Reshaping a nanobody against a Bacillales monooxygenase

The target was an antibiotic biosynthesis monooxygenase from Bacillales: MESIVITAILKPKENMADQLLTELNKVLEASRAEAGCLNYVLHQSIEDDTFVLHETWKDKGALESHVASQHYQEYRANTADLVARREVFKLKTV

The starting binder was a nanobody: QVQLQESGGGLVQAGGSLRLSCAASGNTFSLDDMGWYRQAPGKEREFVAAILWSDKTIYADSVKGRFTISRDNAKNTVYLQMNSLKPEDTAVYYCASEEDNYWGQGTQVTVSS

The site spanned a helical stretch of the target, from K60 to D81, and a strand carrying R86, V88 and K90. The binder's CDR2 loop sat by target K60 and E64, its framework covered target Q73 to A80, and CDR3 ran along the strand. Numbering is sequential along each chain and follows no antibody scheme.

All structures and outcomes here were computed from models of the interface, and none was measured. Each step was built on and compared with the current lead, the best design up to that point.

Step 1, K56R + N101D, increased predicted affinity. In CDR2, R56 only grazed target E64, on which the lysine had rested. In CDR3, D101 gave up the asparagine's contacts with target V83 and R85 but still bonded to the backbone of R86, while binder E98 and E99 gained contact with target V67. An acid may suit this arginine-rich area, though neither replacement was tested alone. Both were kept.

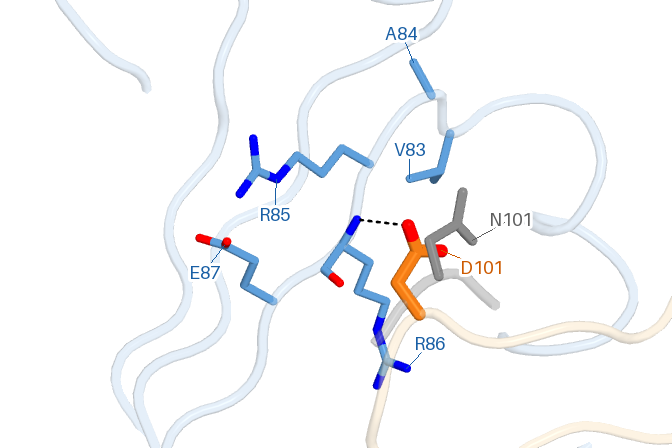
N101D beside target V83 to E87, with the old side chain gray, the new one orange and target residues blue. Throughout, dashed lines are the polar contacts of just the one model drawn; a bond that most other predictions lack is treated as absent in the text.

Step 2, L52F + S97Y, was expected to reduce affinity sharply. L52 in CDR2 had lain against target E64, and S97 in CDR3 had made a backbone hydrogen bond to target R76. Two aromatic rings may have been too bulky, but the variant could not be placed reliably. It was discarded.

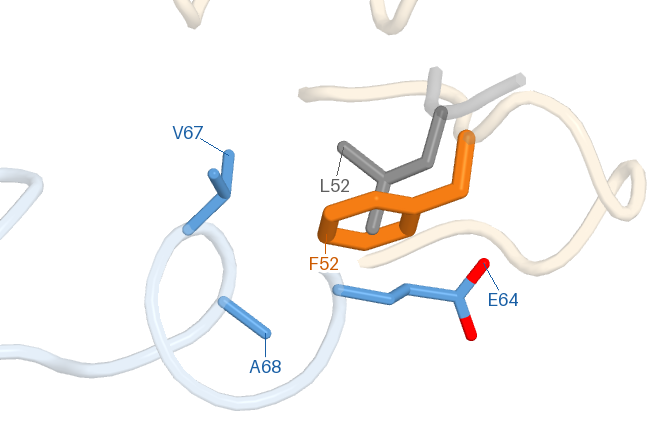
L52F with target E64, V67 and A68.

In step 3, L52E + S54I + E98D made predicted binding far weaker and was dropped. No trustworthy arrangement emerged. The old contacts suggested trouble at target E64, where an acid replaced the neighbouring leucine and isoleucine removed the hydrogen-bonding hydroxyl of S54. Shortening E98 may also have disturbed its contacts with target V67, Y72 and R76.

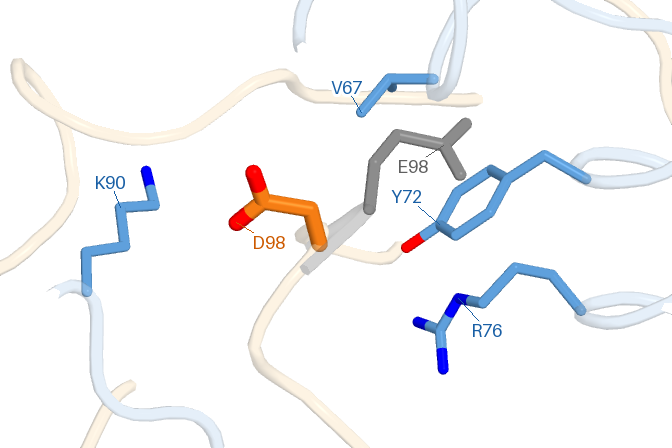
E98D laid onto the earlier pose, with target V67, Y72, R76 and K90.

Step 4, D33Y + E99A + D100R, left predicted affinity about the same. Position 33 in CDR1 exchanged target V67 for Y72, A99 lost the salt bridge to target K90, and R100 lay against target E87 in place of backbone bonds to R76 and R86. New contacts from binder W53 to target L63 and V67 may have helped offset the losses. The current lead stayed.

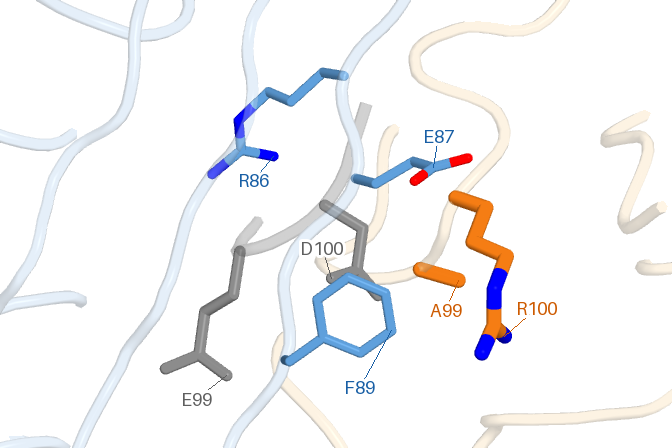
E99A + D100R near target R86, E87 and F89, with the old binder laid onto the new pose.

Step 5, D32S + R56G, was predicted to be very damaging and was set aside. D32 in CDR1 had only brushed target K90, as R56 had target E64 and A68. Such light contacts did not explain the result, and the model offered no dependable view of the variant.

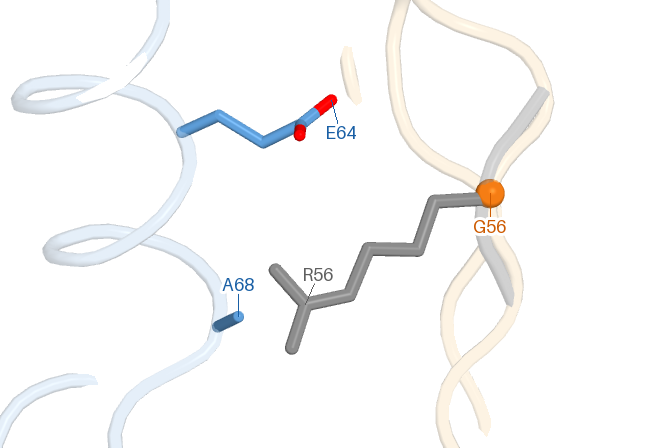
R56G laid onto the earlier pose, with target E64 and A68.

With E98R + E99D in step 6, predicted affinity decreased. R98 hydrogen-bonded to target Y72 but brought positive charge close to target R86 and K90, and the shorter D99 lost the salt bridge to K90. Binder D100 and D101 also lost hydrogen bonds. Repulsion and reduced reach plausibly loosened CDR3, and neither replacement was kept.

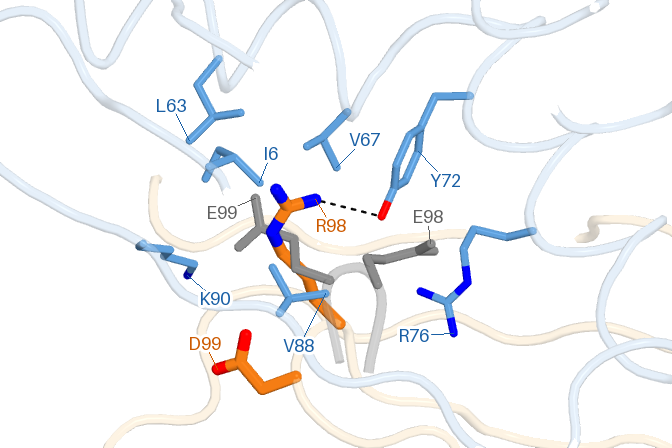
E98R + E99D among target V67, Y72, R76, V88 and K90.

Step 7, S54E alone, was expected to hurt badly. The serine's hydrogen bond to target E64 gave way to a salt bridge with target K60, and binder D100 lost its backbone bond to target R76. The new charge pair apparently could not pay for putting a long acid near E64, itself an acid. Serine stayed.

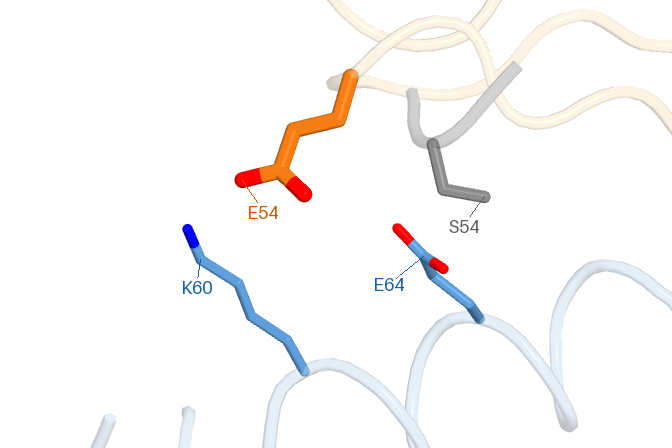
S54E with target K60 and E64.

Step 8, S54R + R56N + D100S, weakened predicted binding. R54 gave up the bond to target E64 and approached the like charge of target K60, although N56 supplied a new bond to E64. S100 held its backbone bond to target R86 but lost the one to R76. Repulsion at position 54 was one possible cause, and the set was dropped.

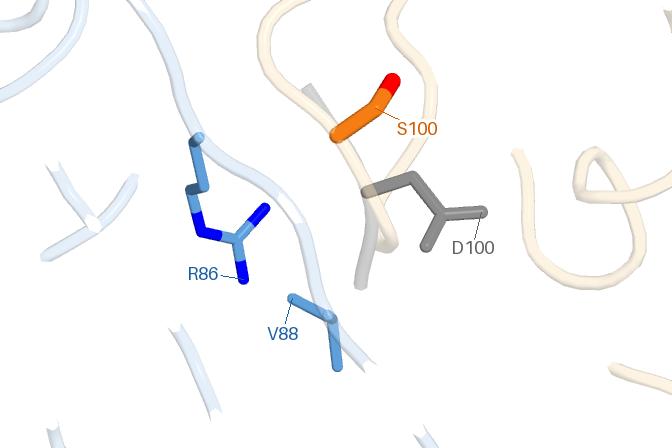
D100S with target R86 and V88.

In step 9, S54R + R56S lowered predicted affinity steeply and was also dropped. The complex was too uncertain to read. Arginine again displaced the serine that bonded to target E64, and a short S56 perhaps could not compensate as asparagine might have.

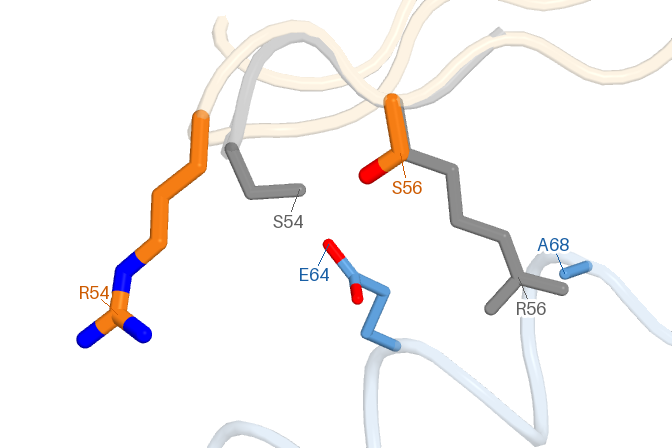
S54R + R56S laid onto the earlier pose, with target E64 and A68.

Step 10, L52F + I58K + E98Y, was expected to reduce affinity greatly. The original residues had rested on target E64, A68 and V67, respectively. Larger side chains might have crowded this helix, but without a credible model of the complex that remained a guess. The current lead was unchanged.

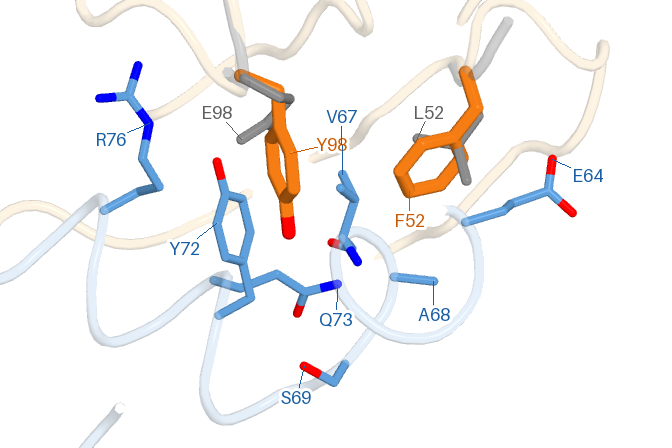
L52F + E98Y laid onto the earlier pose, with target E64, V67, A68, Y72 and R76.

Step 11, I58V, was predicted to be advantageous. Both side chains at this CDR2 position touched target A68, so the contacts did not explain the gain. Valine keeps the branched, nonpolar shape with one carbon fewer and may have fitted more easily. It joined the current lead.

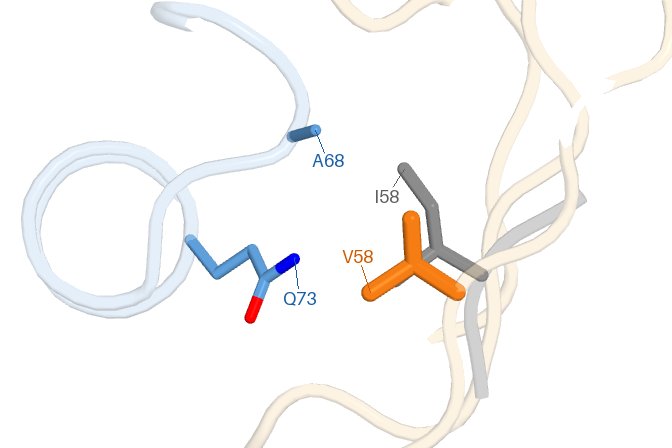
I58V with target A68 and Q73.

Step 12, E99L + D100Y, was expected to enhance affinity. L99 traded contacts with target V67 and K90 for packing against V88 and a backbone bond to R86. Y100 retained the backbone bonds to target R76 and R86 and also reached V88. Covering this valine with nonpolar groups seemed to outweigh the loss of salt bridges from binder E99 to target K90 and binder E98 to target R76. Both replacements were carried forward.

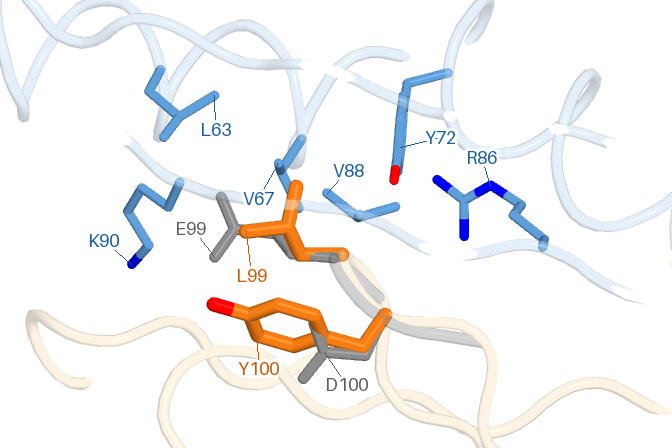
E99L + D100Y among target L63, V67, Y72, R86, V88 and K90.

After F29A + D33S + D101Q in step 13, predicted binding was stronger. Neither residue at position 29 engaged the target steadily, and position 33 still only skimmed target V67. Q101 stayed against target R86 but lost the aspartate's hydrogen bond there and its salt bridge to R76. The benefit may have been indirect, since binder D32 now paired with target K90 and binder L99 reached target I6 and L63. All three were kept.

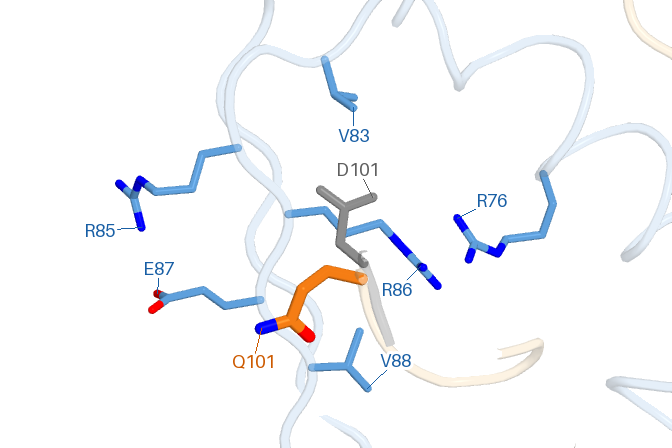
D101Q with target R76, V83 and R85 to V88.

Step 14, L52E + Y102W, was predicted to be highly damaging. Position 52 lost its hold on target E64 and A68, and position 102 in CDR3 lost its faint contact with target R76. The binder shifted, and its L99 left target I6. Repulsion between E52 and target E64 was a plausible cause, though the tryptophan could have contributed. The pair was discarded.

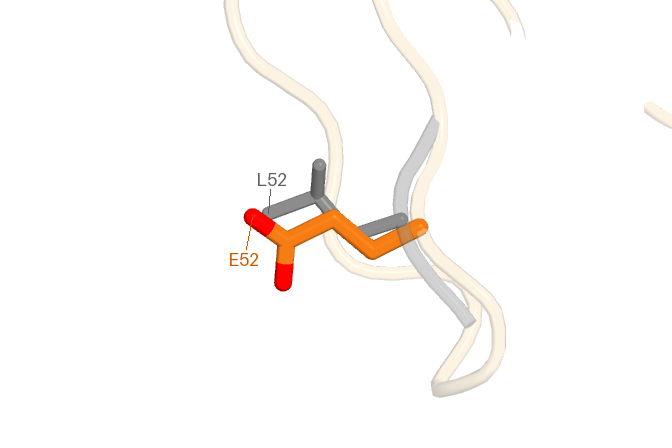
L52E with the old binder laid onto the new pose and no target residue near enough to draw.

In step 15, D32E + S33G + S54P produced a large fall in predicted affinity. None of the new residues made lasting contact, so the salt bridge to target K90 and the hydrogen bonds to target E64 disappeared. Proline has neither a hydroxyl nor a backbone NH, and glycine may have loosened CDR1. The current lead stood.

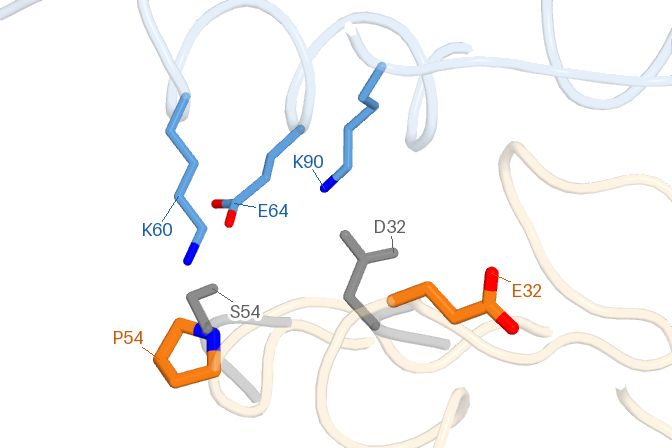
D32E + S54P with target K60, E64 and K90.

Step 16, L52D + R56N, gave much weaker predicted binding and was not kept. Where leucine had packed against target E64 and A68, D52 set one negative charge beside another. N56 lost the arginine's light contacts, and binder S54 no longer bonded to E64. As in step 14, an acid at position 52 seemed ill suited to this helix.

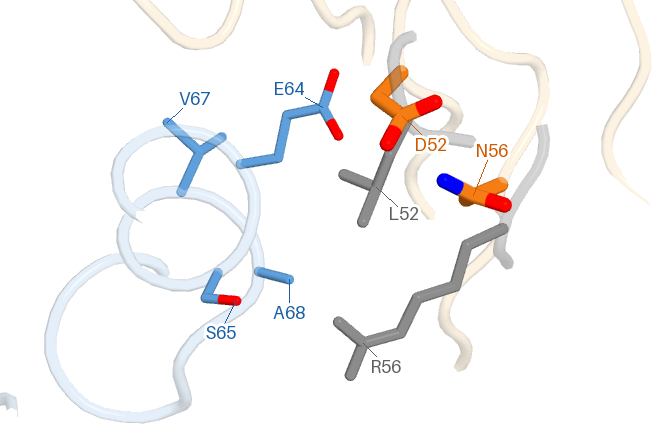
L52D + R56N with target E64, S65, V67 and A68.

Step 17, L99K, was expected to hurt severely. Lysine hydrogen-bonded to the backbone of target V88 but gave up the leucine's packing against target I6, L63, V88 and K90. Binder E98 and Y100 lost backbone bonds as well. Made alone, this replacement suggested that the largely hydrophobic patch was a poor home for a positive charge. Leucine stayed.

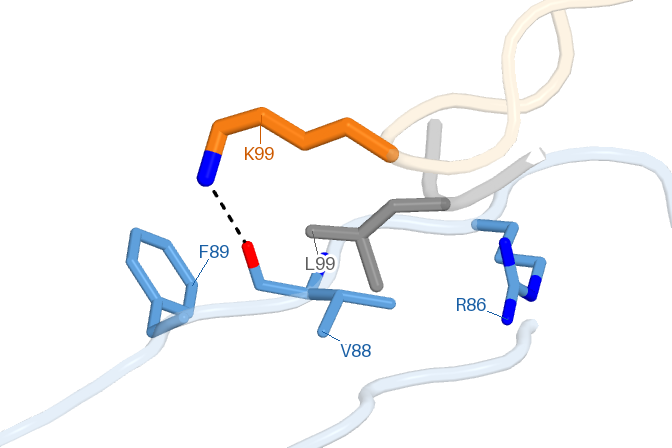
L99K near target R86, V88 and F89, with the old binder laid onto the new pose.

Step 18, S54A + Y102L, was predicted to be tolerated, with no clear change. A54 lost the bonds to target E64, and binder L99 lost contact with target I6. Meanwhile L102 made a backbone bond to target R76, which the tyrosine had hardly touched, binder E98 formed a salt bridge with that arginine, and binder Q101 engaged target Y75. Gains and losses may have cancelled, and the current lead was retained.

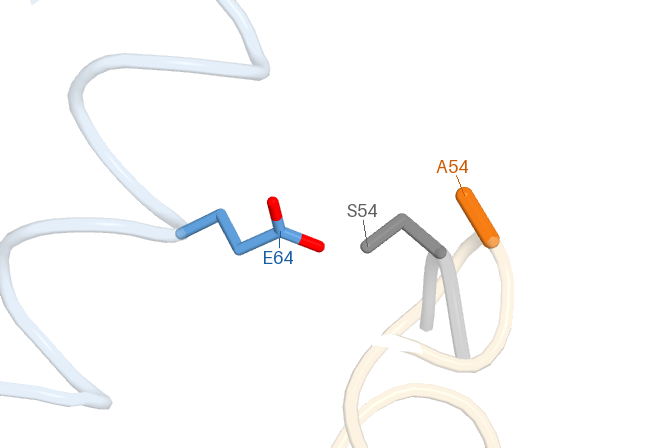
S54A with target E64.

The best design came from step 13. It carried F29A + D33S + K56R + I58V + E99L + D100Y + N101Q, had a confidently modelled interface and was predicted to bind far more strongly than the start: QVQLQESGGGLVQAGGSLRLSCAASGNTASLDSMGWYRQAPGKEREFVAAILWSDRTVYADSVKGRFTISRDNAKNTVYLQMNSLKPEDTAVYYCASELYQYWGQGTQVTVSS

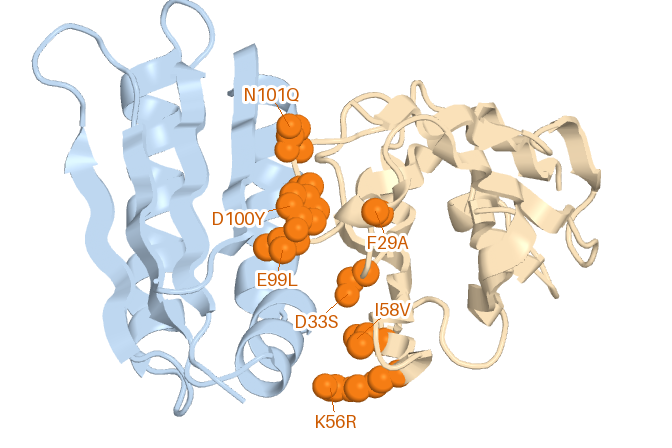
The whole final complex, with the target pale blue, the binder pale orange and side chains that differ from the start as orange spheres.

The predictions favored a CDR3 that combined nonpolar packing with backbone hydrogen bonds: leucine at 99 against target I6, L63 and V88, and tyrosine at 100 over V88, with residues 97 to 100 bonding to target Y72, R76 and R86. Lysine at 99 was strongly disfavored. Glutamine at 101 rested on target R86, and aspartate at 32 paired with target K90. Framework residues Y37, R45, F47 and W103 covered target Q73 to D81 but were never varied.

In CDR2, the predictions favored leucine at 52, valine at 58 and a small residue at 54, where serine could bond to target E64. They argued against acids at 52 and against long, charged side chains at 54, which faced both K60 and E64 on the target. Every variant that replaced binder L52, R56 or E98 fared worse, though always alongside other replacements. Overall, the models appeared to reward a compact fit along the helix and hydrophobic cover around target V88 more than extra salt bridges.